Mutating a minibinder against a single-stranded DNA binding protein

Target sequence: MNDNAVESQEMVLSNVESEIVETGIREYDVSELMGGEALQAVCSIDATDSETKAIVFNAANNPDHKVKDFVNKQINVKDVYAEIIEIANEETGEITKVPRIVLIDADGLAYECVSVGMYSAIRKLVAIYGAPTWEPPLTVTVKQKSVGKGSMYTLQM

Starting binder: DEEEEELEREMMEILREEFKGMSPEQRKKALKSMAKFFERLAKSGGNPWEMFFRFLAFLLMLRRRQ

The two are predicted to dock like this:
Amino acid sequence: MNDNAVESQEMVLSNVESEIVETGIREYDVSELMGGEALQAVCSIDATDSETKAIVFNAANNPDHKVKDFVNKQINVKDVYAEIIEIANEETGEITKVPRIVLIDADGLAYECVSVGMYSAIRKLVAIYGAPTWEPPLTVTVKQKSVGKGSMYTLQM
Amino acid sequence: DEEEEELEREMMEILREEFKGMSPEQRKKALKSMAKFFERLAKSGGNPWEMFFRFLAFLLMLRRRQ
Repeated sequence: MNDNAVESQEMVLSNVESEIVETGIREYDVSELMGGEALQAVCSIDATDSETKAIVFNAANNPDHKVKDFVNKQINVKDVYAEIIEIANEETGEITKVPRIVLIDADGLAYECVSVGMYSAIRKLVAIYGAPTWEPPLTVTVKQKSVGKGSMYTLQM
Repeated sequence: DEEEEELEREMMEILREEFKGMSPEQRKKALKSMAKFFERLAKSGGNPWEMFFRFLAFLLMLRRRQ
């Protein structure tokens, strides 16, 4: 433990560690925080009971819409589901990880995409507004950018 | 790299705002968890969006344990 030895002031993390004291609750296991194995998914809806678990499952597995169908349309985003998925290149067999992001609106409708651009947009929203759930919901417009041979989605406020 | 470093700075600022709403006891526990999270994050590697998803999961976990 180096809480008291972190006097360099090099990072807020170092100062934060020096303020750590014993807690009455067992130390948070990092493997538990990361899901035991590599993190696969996260959702801002707190799935504490069977009803909310079903809402999260359906947003993830049975989204109502695709983001691609809402280009230049507004979504009132309240929650976000995000996961790491793997795709295989059919020609090489190479496995590539890509971000899958589902926007969840104030009515519980889910809008799905696989997009690094959407990751970038969500990251900026979290930096500005904090992590979701957002109250009030954030009104955003879906925008599409052409990149290489594909499309990238982003958001405009 | 530059995006990773910028992301880490953003993570710290977001956590600072999150900690403002915590009691001293909650903050101390959260600080210990944060140190372990960043240590694991540094070892895991991965690109910035993977790091961000892990961070979001960590942040939400902190809120839910309050």

The starting design had 66 residues and three helices. Helix 1 lay against target R123, V126 and A127, and helix 2 against the stretch from target V21 to M34. Helix 3 ran from target I84, P99 and Y119 across V42 to the S44–D46 loop. All structures and outcomes here were predicted by a model, and none was measured in an assay. Each round mutated the template, meaning the best binder so far.

Round 1 made A35Q and R40A in helix 2 and E50D in helix 3. A35 had no steady contact, R40 grazed target V30, S31 and M34, and E50 packed on target I84 and salt-bridged K97. The set was predicted to be neutral, and the template stayed. The shorter D50 lost the bridge, but A40 packed on target M34, and small gains elsewhere may have compensated.

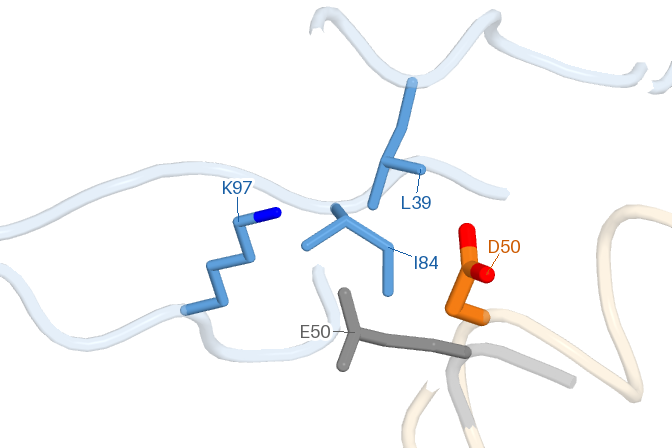
E50D near target L39, I84 and K97, with the old side chain gray, the new one orange and target residues blue. The close-ups each come from a single predicted structure, whose polar contacts are dashed; some don't hold up in repeat predictions, and the text doesn't count them.

Round 2 combined K32Y, at a lysine touching target I20 and E27, with L59D, at a leucine resting on target A131. The variant was a far poorer predicted binder, with no reliable placement. Removing a positive charge near a glutamate or putting a carboxylate against alanine could each have been costly.

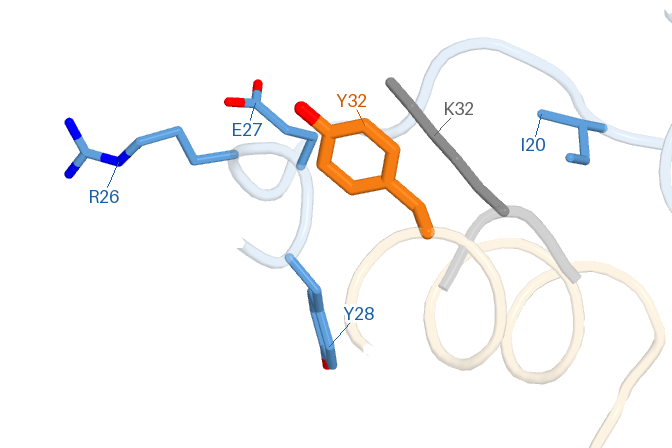
K32Y overlaid on the template's pose, with target I20, R26, E27 and Y28.

In round 3, K29R accompanied E50D. K29 had lain on target T23, I25 and Y28, and E50 on I84 and K97. The pair was predicted to diminish binding. In a shifted pose, R29 kept only target T23 and D50 again lost its bridge, so both ends of the interface probably loosened.

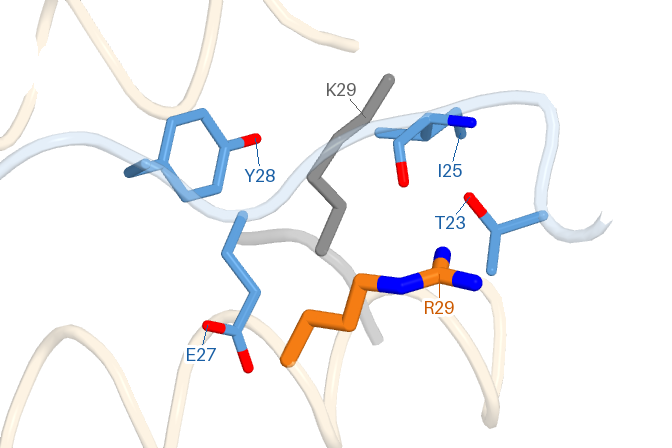
K29R with target T23, I25, E27 and Y28.

Round 4 tried E3M, F53Y and M61R. E3 had salt-bridged target R123, F53 sat among target A82, E83, I84, P99 and I101, and M61 touched target Y28 and L33. The result was far inferior by the score and could not be placed confidently. Adding a hydroxyl and a charge at largely nonpolar contacts may have compounded the loss of an ion pair.

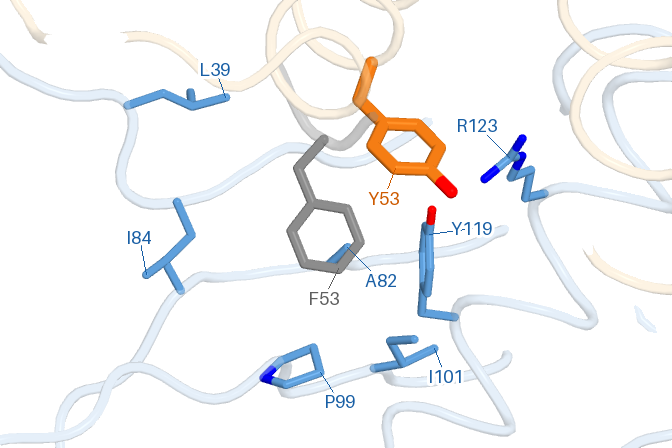
F53Y overlaid on the template's pose, with target A82, I84, P99 and I101.

Round 5 paired K29Q with E50D, again altering the contacts with target T23, I25 and Y28 and with I84 and K97. This variant was predicted to bind more weakly. Q29 found no steady partner, D50 made no bridge, and binder K36, F37 and R54 came off target V30 and M34 as the pose moved, which plausibly explains the decline.

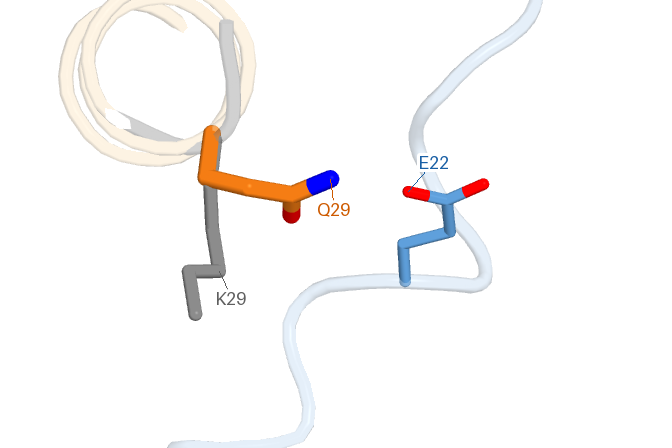
K29Q near target E22, with the old binder overlaid on the new pose.

Round 6 changed the end of helix 3 with L60V, R64I and R65S. L60 had touched target S44, and R65 target Y28. R64 hydrogen-bonded to the backbone of target C43, S44 and I45 and salt-bridged D46. The set was predicted to be strongly deleterious, and no dependable pose emerged. Isoleucine cannot supply arginine's polar bonds, making it the likeliest cause, though it was not tested alone.

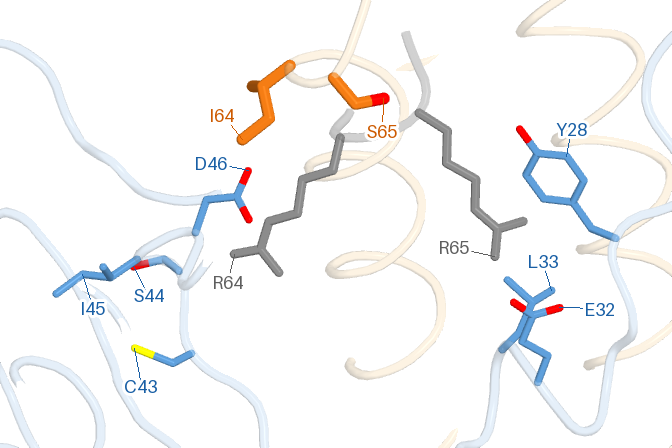
R64I and R65S overlaid on the template's pose, with target Y28 and C43 through D46.

Round 7 introduced K28I, where lysine touched target V21, and F53Q, in the pocket around target A82 and I84. Predicted binding diminished sharply, leaving the pose uncertain. A polar amide probably suited that greasy pocket badly, although K28I may have contributed.

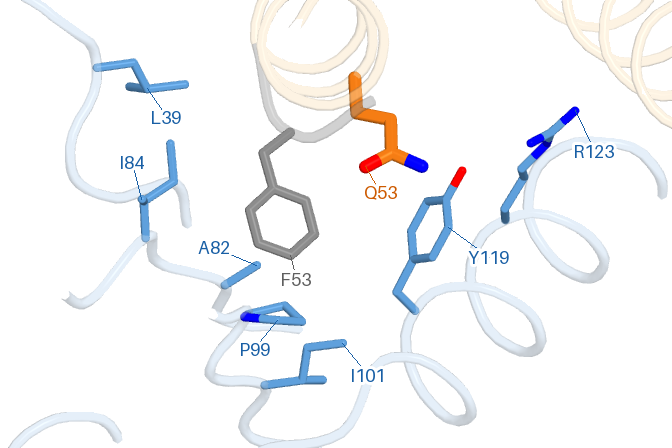
F53Q overlaid on the template's pose, with target A82, I84, P99 and I101.

Round 8 brought R16M, at a helix 1 position without steady contact, and K28L, at the contact with target V21. The pair was inferior by the score. Neither new residue engaged the target, and binder M61 and R65 slipped off target Y28. The extra hydrophobicity apparently bought nothing.

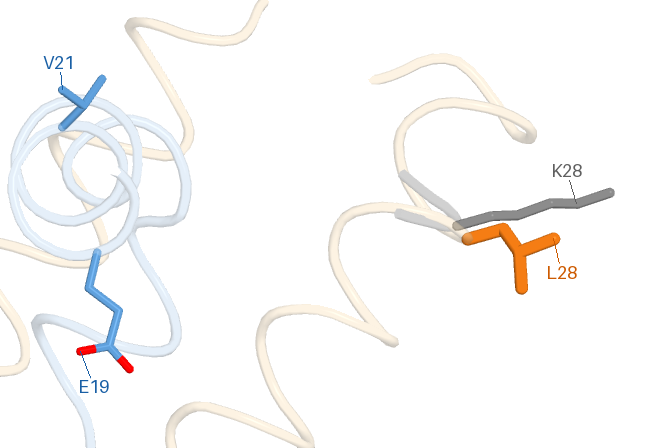
K28L with target E19 and V21.

Round 9 made W49P, F53I and A57S along helix 3. W49 had covered target I84, K97, V98, P99 and Y119, F53 filled the neighboring pocket, and A57 touched target L39 and V42. Together they were predicted to boost binding, and the variant became the template. P49 kept target P99 and Y119, and S57 kept V42. I53 retained target A82, E83 and I84, exchanging P99 and I101 for A41 and V42. Smaller side chains at 49 and 53 may have let the helix settle against the strands, and proline is well tolerated in a helix's first turn.

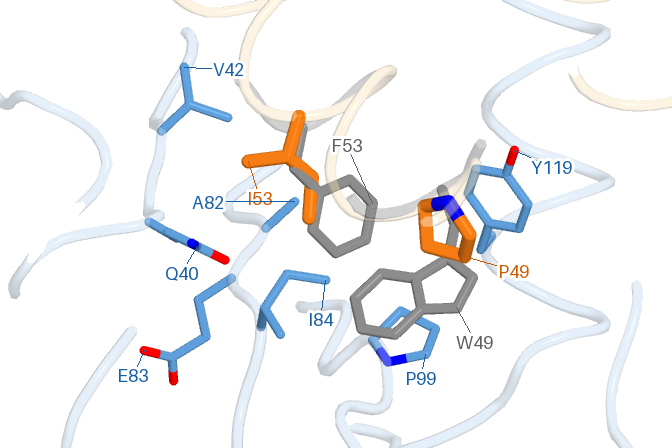
F53I and W49P with target V42, A82, E83, I84, P99 and Y119.

Round 10 applied F58D, L59F and M61F. In the new template F58 had no steady contact, L59 touched target A131, and M61 touched target Y28 and D29. The variant was predicted to bind much more weakly and had no trustworthy pose. Aspartate may have disturbed the binder's own packing, or the new rings may have crowded the interface.

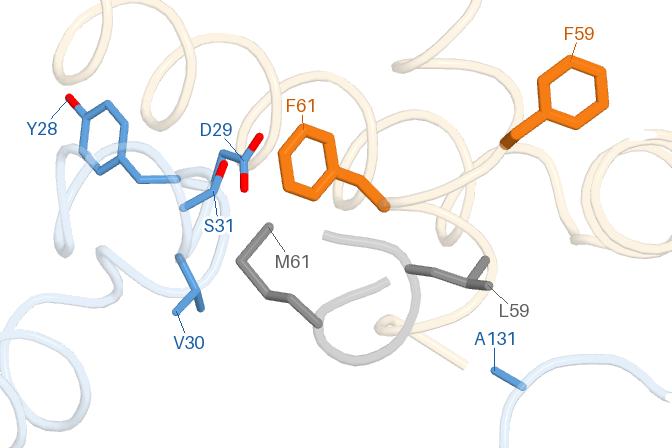
M61F and L59F overlaid on the template's pose, with target Y28, D29 and A131.

Round 11 tested I14T and F52W. I14 had packed on target V126 and A127, and F52 on target Y119, I122, R123 and V126. The pair was about level by the score and was not kept. Both positions lost target V126, perhaps offset by new hydrogen bonds from binder E3 to target Y119 and from binder R40 to target S31.

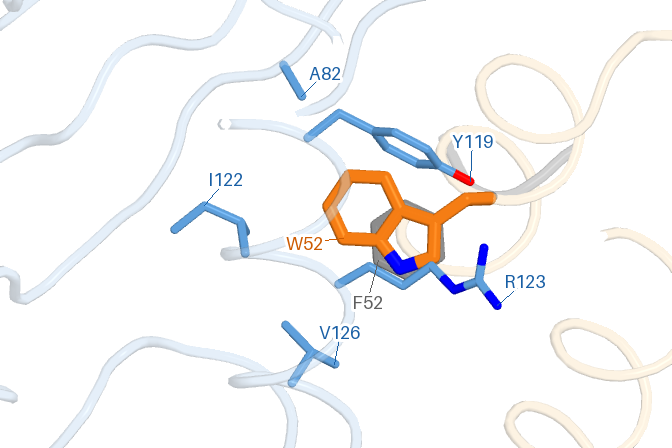
F52W with target A82, Y119, I122, R123 and V126.

Round 12 put I14V at the same V126 and A127 contact on the target, alongside K29R, whose lysine now lacked a steady partner. Predicted binding was essentially unchanged, so the template stood. V14 held only target V126 while R29 reached target Y28, possibly an even trade.

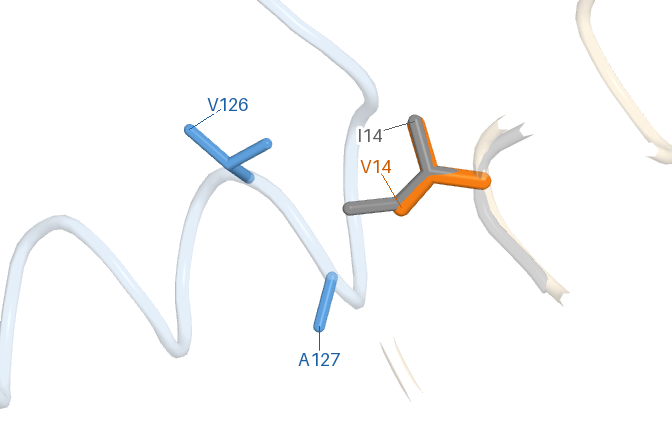
I14V with target V126 and A127, the old binder overlaid on the new pose.

Round 13 comprised P48A, F58L and R65K. P48 had brushed target Y119, R65 brushed target E27 and Y28, and F58 had no steady contact. The variant was a poorer predicted binder. L58 gained target V30, K65 grazed target R26, and binder L59 left target A131. These contacts did not clearly explain the drop.

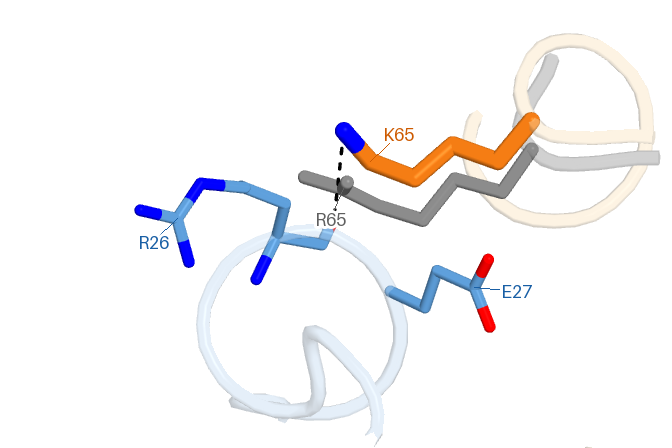
R65K with target R26 and E27, the old binder overlaid on the new pose.

Round 14 made E10D and E17I in helix 1. E10 had salt-bridged target R123, while E17 had no steady contact. The pair was predicted to be beneficial and was carried forward as the template. D10 bridged both target R123 and K124 and packed on A127, while I17 reached target G130. In the shifted pose, binder E6 also bridged target R123. The shorter acid may have drawn the helix toward this basic patch, though the credit belonged to the pair.

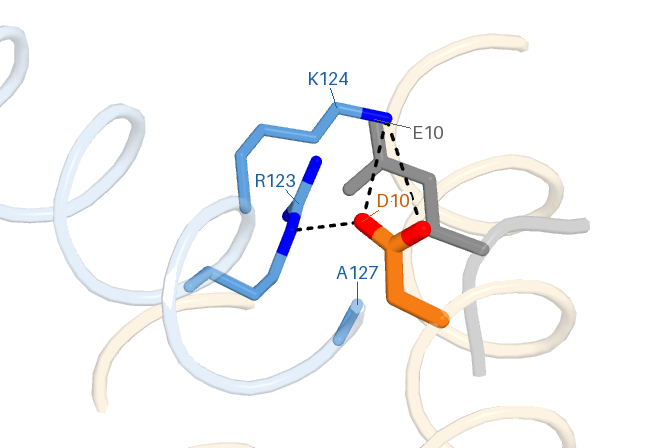
E10D with target R123, K124 and A127.

Round 15 tried M34G, R63Q and R65Q. Binder M34 had no steady contact, R63 hydrogen-bonded to the backbone of target A131 and P132, and R65 now salt-bridged target D29. The set was predicted to diminish binding. Neither glutamine kept those bonds, probably for want of reach and charge, and glycine may have weakened helix 2.

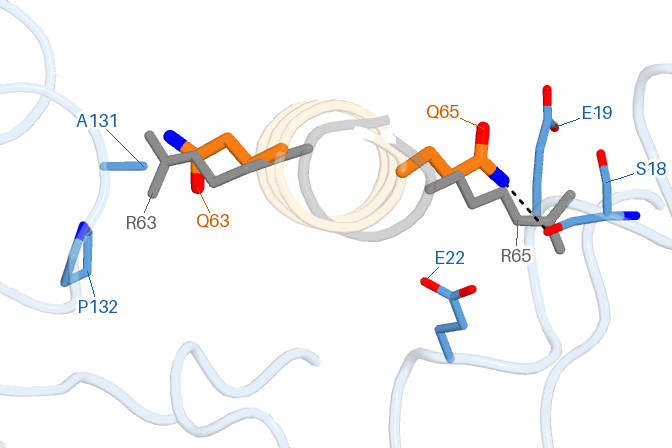
R63Q and R65Q with target E19, E22, A131 and P132, the old binder overlaid on the new pose.

Round 16 combined E6H, L7E and D10E. E6 and D10 had each bridged target R123 and K124, and L7 packed on R123. The variant was far inferior by the score. H6 lost steady contact, E7 only skimmed target R123, and E10 bridged R123 but not K124. Dismantling much of this charge network was the likely cost.

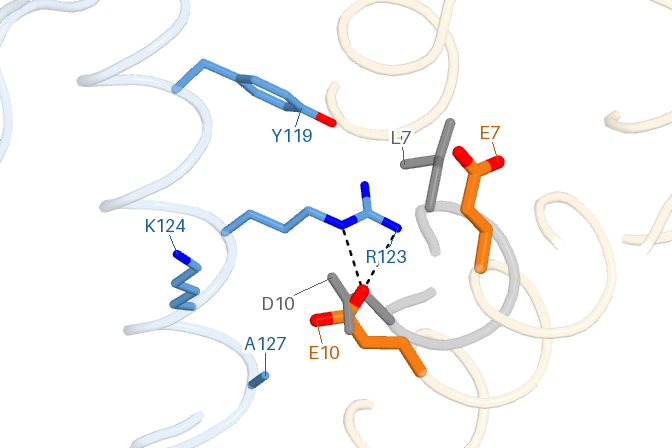
D10E and L7E with target Y119, R123, K124 and A127.

Round 17 introduced R40Q, L60W and R64L. R40 had touched target M34, L60 touched target S44, and R64 held the target's C43–D46 segment. The variant was predicted to bind more weakly. Q40 kept its contact, and W60 spread over target V42, C43, S44 and P132, hydrogen-bonding to the P132 backbone. L64 merely grazed target D46, however, and binder L56 and S57 left target V42. The added packing apparently could not replace the arginine's bonds.

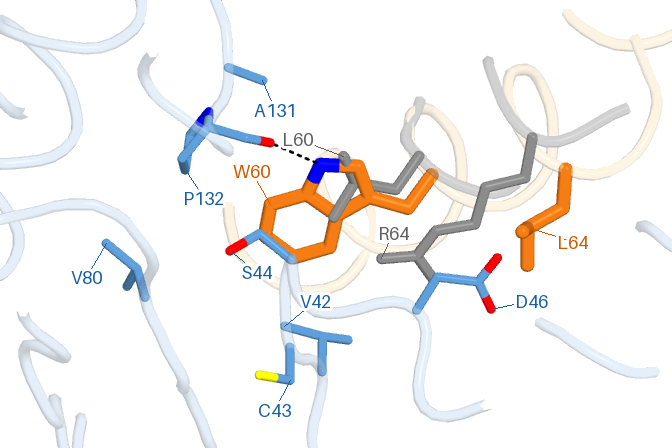
L60W and R64L with target V42, C43, S44, D46 and P132.

Round 18 made E13Y, K36Y and P48M. E13 had grazed target A127, K36 salt-bridged target E27, and the P48 backbone hydrogen-bonded to target Y119. The set was predicted to be markedly deleterious. Y13 packed on target A127, and Y36 packed on target V30 and hydrogen-bonded to R26. But the E27 bridge and Y119 bond disappeared, and binder D10 lost its bridge to target K124, losses that probably outweighed the aromatic gains.

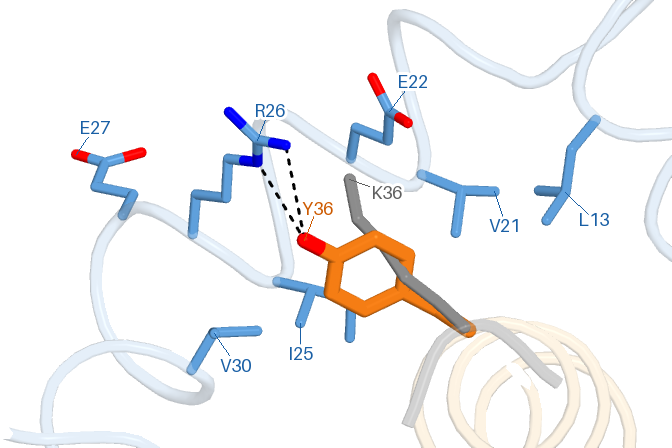
K36Y with target R26, E27 and V30.

The best design was the round 14 template, carrying E10D, E17I, W49P, F53I and A57S. It was a far better predicted binder than the start, with a confidently modelled interface.

Final binder: DEEEEELERDMMEILRIEFKGMSPEQRKKALKSMAKFFERLAKSGGNPPEMFIRFLSFLLMLRRRQ

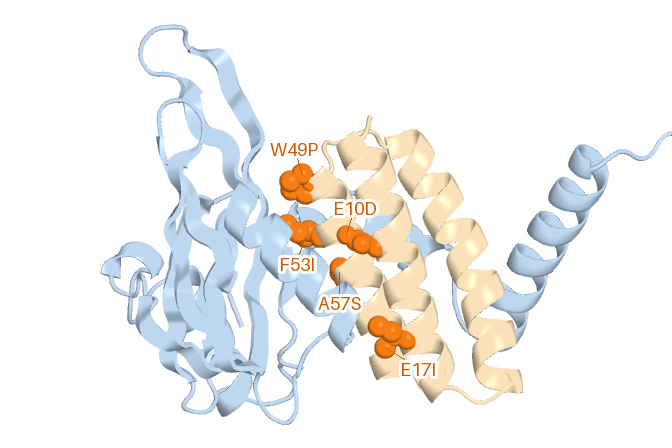
The final complex, with the target pale blue, the binder pale orange and side chains that differ from the start as orange spheres.

Since mutations always came in groups, the preferences for individual positions remained inferences. The predictions favored acids on helix 1, especially E6 and D10, facing target R123 and K124, with nonpolar L7, I14 and I17 alongside. On helix 3 they favored compact P49 against target P99 and Y119, an aromatic residue at 52, and hydrophobic I53 between target V42 and I84. They also favored R63 and R64 for bonding to the target backbone at A131–P132 and C43–I45, and positive charges at binder 36, 64 and 65 opposite target E27, D46 and D29. Modest changes at binder 14 and 52 appeared tolerable. The predictions argued against polar groups at 53, against removing the acids that reach target K124, and against trading salt bridges or backbone hydrogen bonds for extra hydrophobic bulk.